Substitutions in an antibody Fv against an acyl-CoA thioesterase

An arginine on a helix near the C-terminus stood out in this site on an acyl-CoA thioesterase from Acidobacteriota, because aromatic side chains from both chains of the starting antibody gathered around it. The structures and binding changes described here all came from a computational model judging predicted interfaces, and none was measured.

The target sequence was: MAQTTESRFRVRYAETDQMGMAYYANYLVWMEVGRSDYCRECGFSYGDLERNEQAFLTVAEASCRYLTAARYDDEILVETGITRLSRRVVEFSYKIKKGPALLAEGRTVHVVIGPNGKPRSMPNRYFELLKATGH

The starting Fv was: VH: QVQLVQSGAEVKKPGASVKVSCKAFGYTFTRHQMHWVRQAPGQGLEWVGWINPDSGGTNYAQKFQGRVTMTRDTSISTAYMELSRLRSDDTAVYYCARLAEKFRPIDIWGQGTMVTVSS VL: DIQMTQSPSSVSASVGDRVTIACRASESIRLLLNWYQQRPGKAPQLLIYAAKFLQSGVPSRFSGSGSGTDFTLTINSLQPEDFATYYCQQVRRDPYTFGGGTKLEIK

Antibody residues are marked HC for the heavy chain or LC for the light chain, and unmarked residues belong to the target. Numbering runs sequentially along each chain and follows no antibody scheme.

That arginine was Arg125. LC Phe53 lay against it, LC Tyr49 hydrogen-bonded to it, and HC Phe103 rested on it and on nearby Tyr126 and Leu129. Another part of the site, from Arg40 to Gly43, met CDR-H3 and the light chain, with Glu41 forming salt bridges to LC Arg30, LC Arg92 and LC Arg93. Each variant was made from the best design so far, called the baseline, and compared with it.

Predicted binding after LC Phe53→Tyr was much weaker. This CDR-L2 phenylalanine had lain against Arg125, and with tyrosine the model could not place the antibody reliably. Tyrosine adds only a hydroxyl, so the ring tip may have lacked room or a partner for a polar group, though there were no dependable new contacts to confirm that. The starting design remained the baseline.

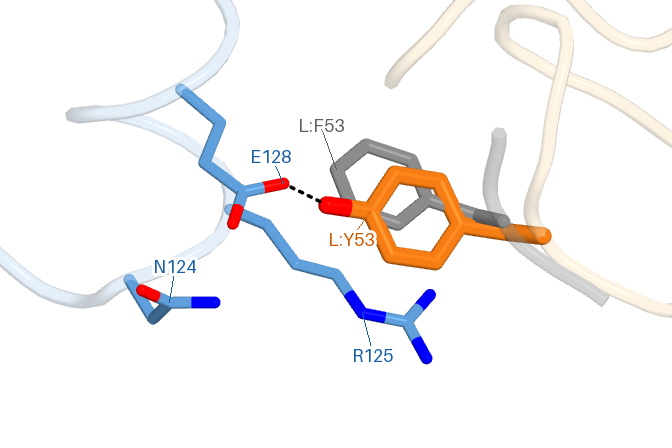
LC Phe53→Tyr beside Asn124, Arg125 and Glu128, with the old side chain in gray, the new one in orange and target residues in blue. Only one of the repeated predictions is pictured each time, with dashes for its possible hydrogen bonds; the text follows the consensus of the predictions, so the two can differ.

For HC Phe103→Tyr, the model reported severely impaired binding to the target. The original CDR-H3 residue made a backbone-to-backbone hydrogen bond with Gly43 while nestling against Arg125, Tyr126 and Leu129. The variant had no trustworthy bound arrangement and was dropped. Burying a hydroxyl costs its hydrogen bonds to water, which plausibly made tyrosine a poor fit here.

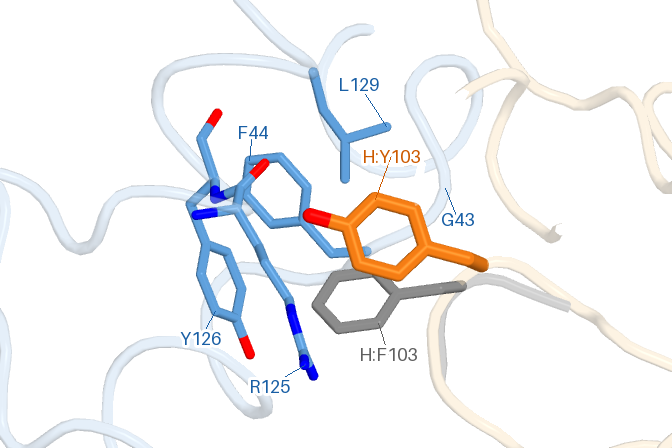
HC Phe103→Tyr, with the variant laid onto the earlier design's pose, among target Gly43, Phe44, Arg125, Tyr126 and Leu129.

Incorporating HC Arg31→Asp/HC Lys102→Glu was predicted to boost affinity. HC position 31, in CDR-H1, had no lasting contact with the target before or after. In CDR-H3, HC Lys102 had formed a salt bridge with Glu53, whereas the glutamate hydrogen-bonded to Asn52 and Tyr126 and lay against Asp48, despite their shared negative charge. Elsewhere, LC Arg30 stopped packing against Glu41. The new hydrogen bonds may have outweighed the repulsion, but neither substitution was tested alone, so the gain belonged to the pair. Both entered the baseline.

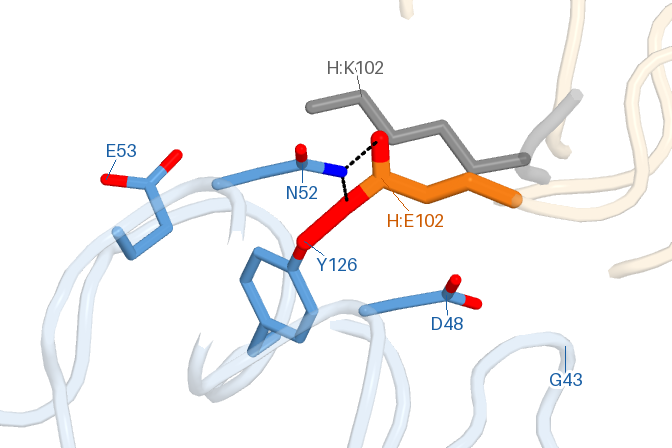
HC Lys102→Glu with target Asp48, Asn52, Glu53 and Tyr126.

When LC Phe53→Tyr was tried on this new baseline, the direction of predicted binding was sharply downward. The phenylalanine now touched Glu128 as well as Arg125, and tyrosine again left the model without a reliable complex. The heavy-chain changes had apparently done nothing to make the hydroxyl acceptable, and phenylalanine stayed.

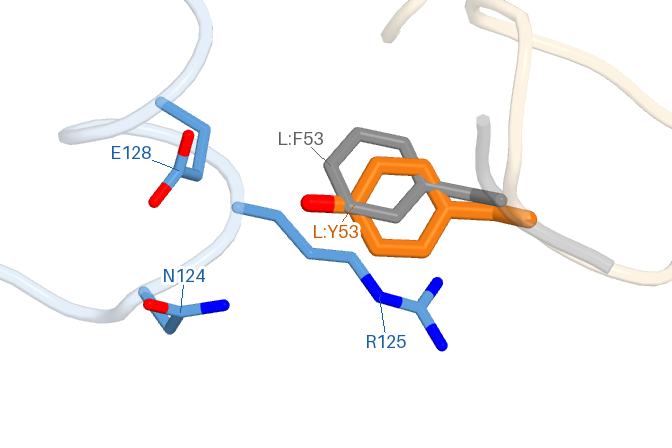
LC Phe53→Tyr near target Asn124, Arg125 and Glu128.

Modelled binding after HC Leu99→Phe was stronger. Neither side chain at this CDR-H3 position kept a consistent hold on the target, so direct contacts did not explain the gain. LC Arg30 did recover its packing against Glu41. The larger ring may have adjusted the loop or the fit between the antibody chains, a way in which residues behind an interface can matter. HC Phe99 was carried forward.

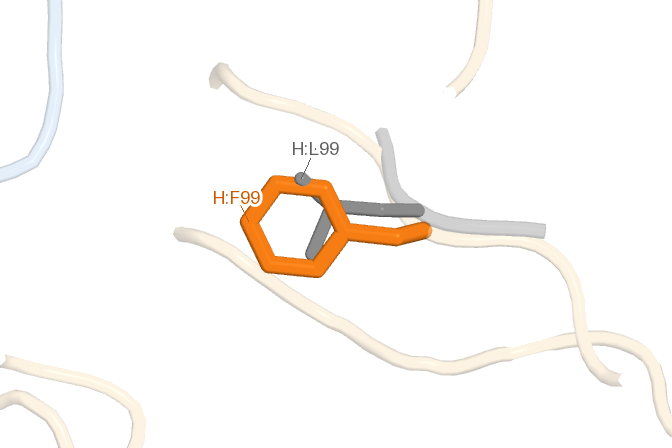
HC Leu99→Phe, with no target residue close enough to be drawn.

The model's output for LC Arg30→Leu was improved binding to the target. This CDR-L1 arginine had looked well occupied, with hydrogen bonds to Gln3 and Thr5, a salt bridge to Glu41, and packing against Gln3, Glu41 and Cys42. Leucine merely grazed Gln3, Glu41, Cys42, Ala132 and Thr133, so the contacts alone would have suggested a loss. One possible reading is that the arginine's interactions did not repay the cost of immobilizing a long, charged side chain and stripping away its water. LC Leu30 joined the baseline.

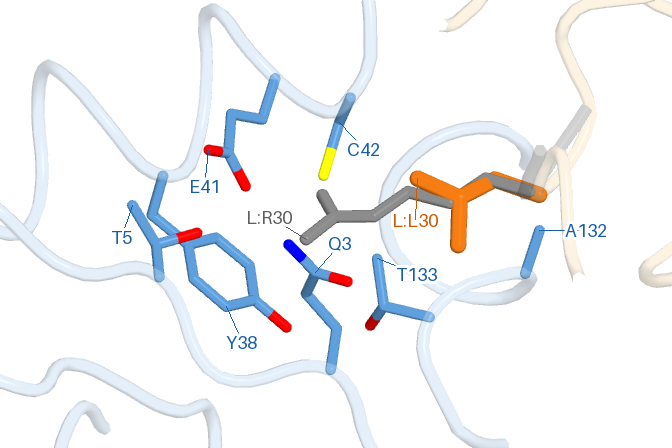
LC Arg30→Leu among target Gln3, Thr5, Glu41, Cys42, Ala132 and Thr133.

Introducing HC Glu102→Leu was computed to reduce affinity greatly. Leucine sat against Phe44, Asp48 and Tyr126 and removed the like-charge pairing with Asp48, while LC Arg92 gained a salt bridge to Glu41. It could not, however, make the glutamate's hydrogen bonds to Asn52 and Tyr126. A branched hydrocarbon may have fitted awkwardly among these polar groups, although the contacts did not establish a cause. The glutamate was retained.

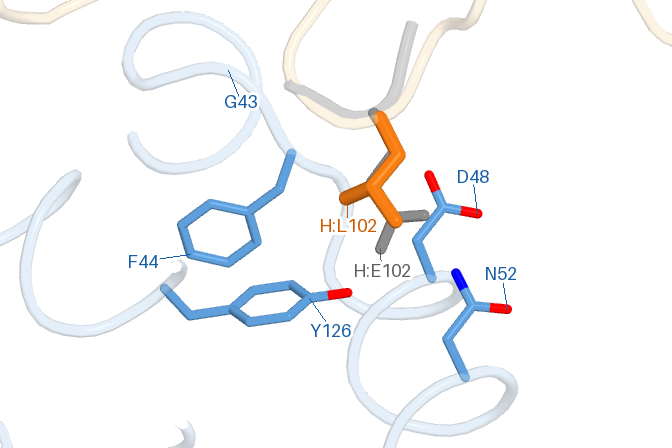
HC Glu102→Leu with target Phe44, Asp48, Asn52 and Tyr126.

With HC Glu102→Pro, predicted binding showed no clear movement in either direction. Proline also gave up the hydrogen bonds and touched Phe44, Asp48 and Tyr126, just as leucine had. Elsewhere, HC Glu101 came near the like-charged Asp48, and LC Leu30 settled against Cys42. Lost hydrogen bonds therefore could not be the whole explanation for leucine. Proline's compactness or its restraint of the loop backbone may have compensated for them. The baseline did not change.

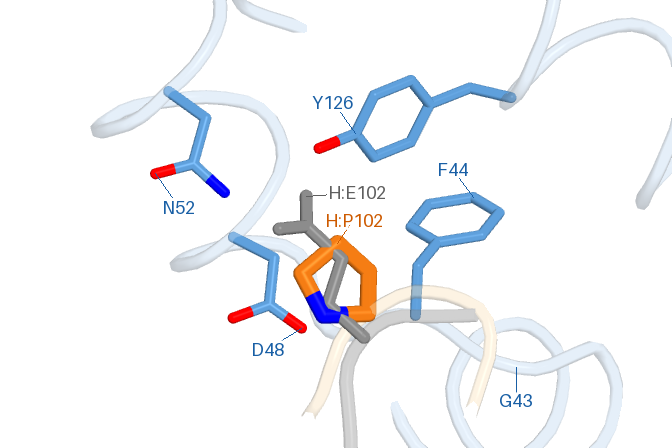
HC Glu102→Pro with target Phe44, Asp48, Asn52 and Tyr126.

Computed binding after LC Leu30→Asp/LC Lys52→Arg was far weaker. The leucine had only brushed the surface around Glu41, while the CDR-L2 lysine had formed a salt bridge with Glu128. No dependable placement emerged for the variant, which was discarded. Aspartate might have been repelled by Glu41, or the bulkier arginine might have disturbed the pairing with Glu128, and the two possibilities could not be separated.

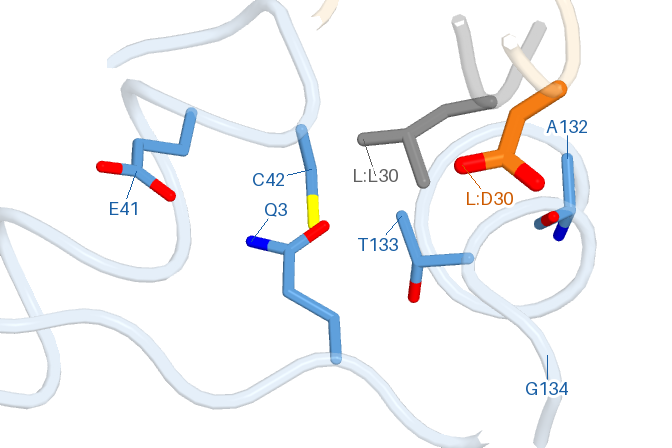
LC Leu30→Asp near target Gln3, Glu41, Cys42, Ala132 and Thr133.

For HC Met34→Ile/HC Glu102→Gln, the model returned essentially unaltered binding to the target. HC position 34, in CDR-H1, made no persistent target contact with either side chain. Glutamine kept the hydrogen bond to Tyr126, exchanged the one to Asn52 for one to the Ser45 backbone, and lay against Phe44, Asp48 and Tyr126. This suggested that a negative charge was not required at HC position 102, although the accompanying substitution could have masked a gain or loss. Neither was kept.

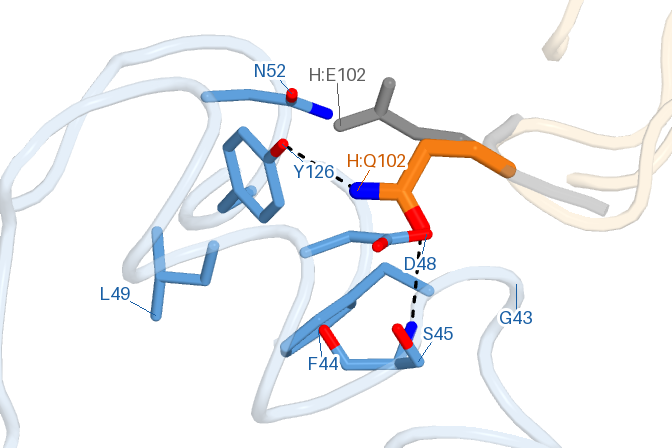
HC Glu102→Gln with target Phe44, Ser45, Asp48, Asn52 and Tyr126.

Incorporating HC Glu102→Tyr was predicted to reduce affinity. Tyrosine still leaned on Asp48, but it lost the hydrogen bonds to Asn52 and Tyr126 and gained nothing in their place. Its large, rigid ring probably could not bring the hydroxyl to where glutamate and glutamine had put their polar ends. HC Glu102 remained in the baseline.

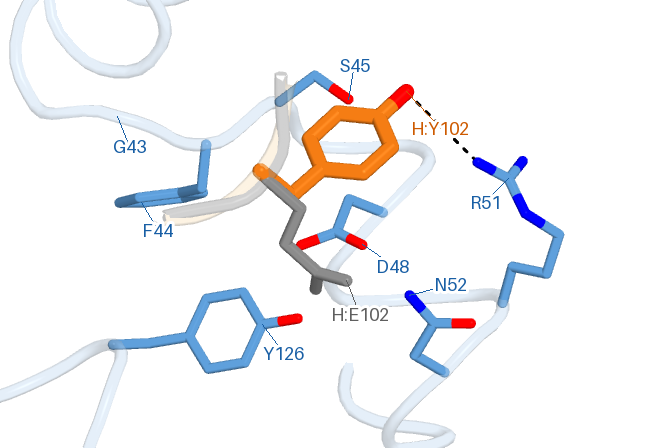
HC Glu102→Tyr with target Phe44, Asp48, Arg51, Asn52 and Tyr126.

LC Tyr49→Trp/LC Phe53→His sent modelled binding steeply downward. The framework residue LC Tyr49 had hydrogen-bonded to Arg125, whereas tryptophan only rested against it. Histidine preserved the phenylalanine's contact with Arg125 and replaced packing against Glu128 with a hydrogen bond. The lost tyrosine bond, the bulk of tryptophan or the smaller, more polar histidine ring could each have contributed. Keeping aromatic rings near Arg125 was evidently not enough, and the pair was rejected.

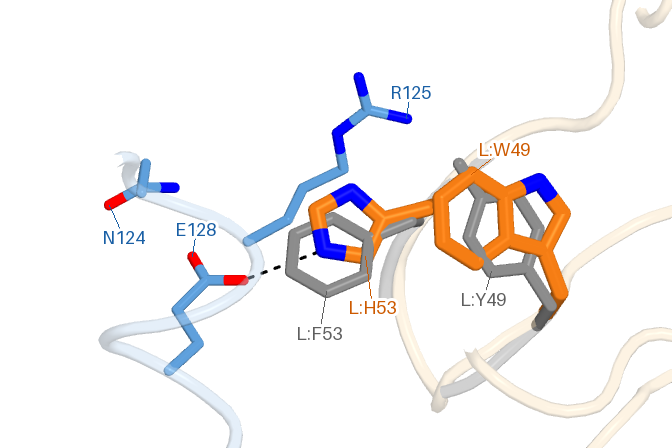
LC Tyr49→Trp/LC Phe53→His beside target Asn124, Arg125 and Glu128.

After LC Leu32→Ile/LC Arg92→Tyr, expected binding was much weaker. In the baseline, the CDR-L1 leucine touched Cys42 and the CDR-L3 arginine hydrogen-bonded to Gln3. The model found no convincing way to seat the variant, so its contacts were unknown. Isoleucine branches closer to the backbone than leucine, and tyrosine removed a positive charge near Glu41, so either could have unsettled this side of the interface. Both original residues stayed.

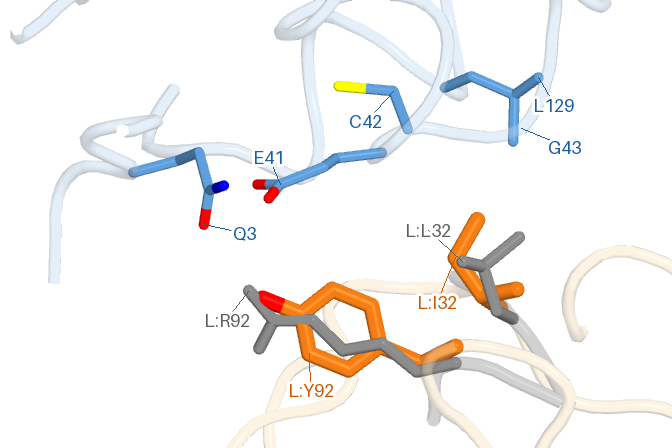
LC Leu32→Ile/LC Arg92→Tyr, with the variant laid onto the earlier design's pose, near target Gln3, Glu41, Cys42, Gly43 and Leu129.

Model output for LC Leu31→Phe/LC Ala50→Ile indicated badly impaired binding to the target. LC Leu31 had fitted along the helix at Glu128, Leu129 and Ala132, while LC Ala50 in CDR-L2 just reached Leu129. Both substitutions added bulk facing the same patch, and the predicted complex became unreliable. Crowding was a reasonable inference, though it could not be assigned to either residue, and the variant was set aside.

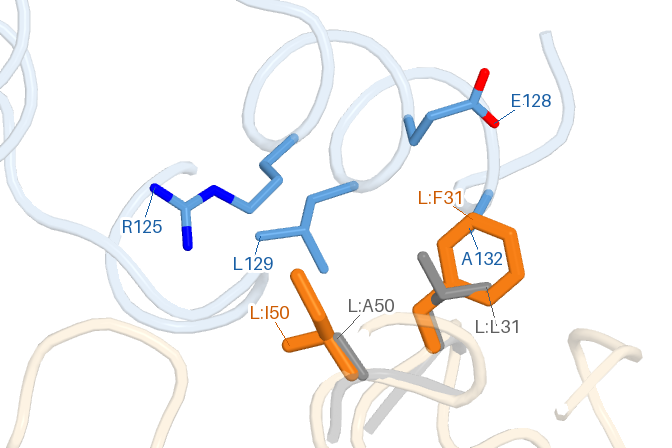
LC Leu31→Phe/LC Ala50→Ile with target Arg125, Glu128, Leu129 and Ala132.

Introducing HC Arg104→Asn was predicted to lower affinity by a wide margin. The CDR-H3 arginine had hydrogen-bonded to the backbone of Arg40, whereas asparagine made only glancing contact with Gly43. Asparagine can also donate hydrogen bonds, but it was probably too short to reach that backbone, and the loss of positive charge may have mattered too. The arginine was kept.

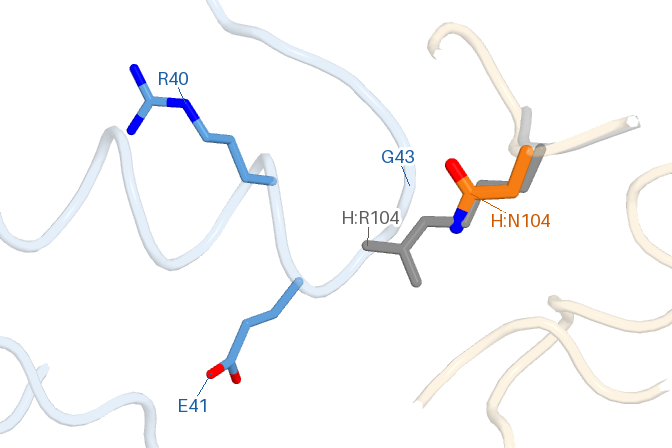
HC Arg104→Asn beside target Arg40, Glu41 and Gly43.

The best design overall combined HC Arg31→Asp/HC Leu99→Phe/HC Lys102→Glu with LC Arg30→Leu. Its predicted binding was far better than that of the starting Fv, and its interface was modelled with confidence.

Its sequence was: VH: QVQLVQSGAEVKKPGASVKVSCKAFGYTFTDHQMHWVRQAPGQGLEWVGWINPDSGGTNYAQKFQGRVTMTRDTSISTAYMELSRLRSDDTAVYYCARFAEEFRPIDIWGQGTMVTVSS VL: DIQMTQSPSSVSASVGDRVTIACRASESILLLLNWYQQRPGKAPQLLIYAAKFLQSGVPSRFSGSGSGTDFTLTINSLQPEDFATYYCQQVRRDPYTFGGGTKLEIK

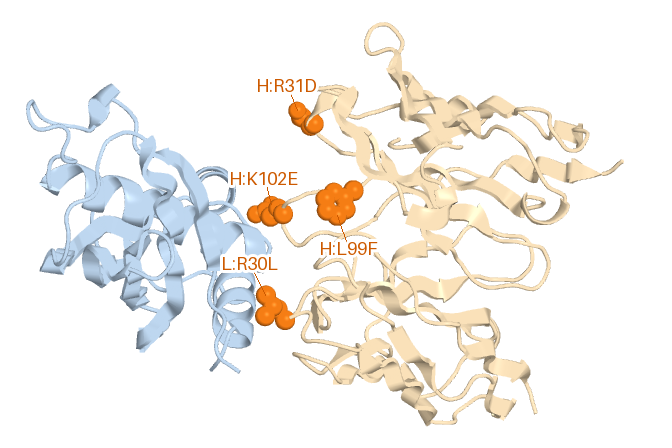
The whole final complex, with the target in pale blue, the antibody in pale orange and the side chains that differ from the start as orange spheres.

Taken together, the predictions favored a binder whose CDR-H3 spanned the site, with HC Phe103 against Arg125, Tyr126 and Leu129, its backbone bonded to Gly43, and the long HC Arg104 reaching the backbone of Arg40. At HC position 102 they favored glutamate bonded to Asn52 and Tyr126. Proline did about as well, as did glutamine in a paired variant, whereas tyrosine and especially leucine were disfavored. Away from direct contact, phenylalanine was preferred to leucine at HC position 99, while the separate value of HC Asp31 remained unknown.

On the light chain, the favored arrangement placed LC Tyr49 and LC Phe53 around Arg125, LC Lys52 opposite Glu128, LC Leu31 and the small LC Ala50 by Leu129, LC Leu32 on Cys42, and LC Arg92 at Gln3, though most of these were tested only in pairs. At LC position 30, a lightly touching leucine was preferred to a well-connected arginine. The clearest things to avoid were a hydroxyl on HC Phe103 or LC Phe53 and a short, neutral replacement for HC Arg104. With less certainty, the predictions also argued against extra bulk facing Leu129 and an acidic side chain near Glu41.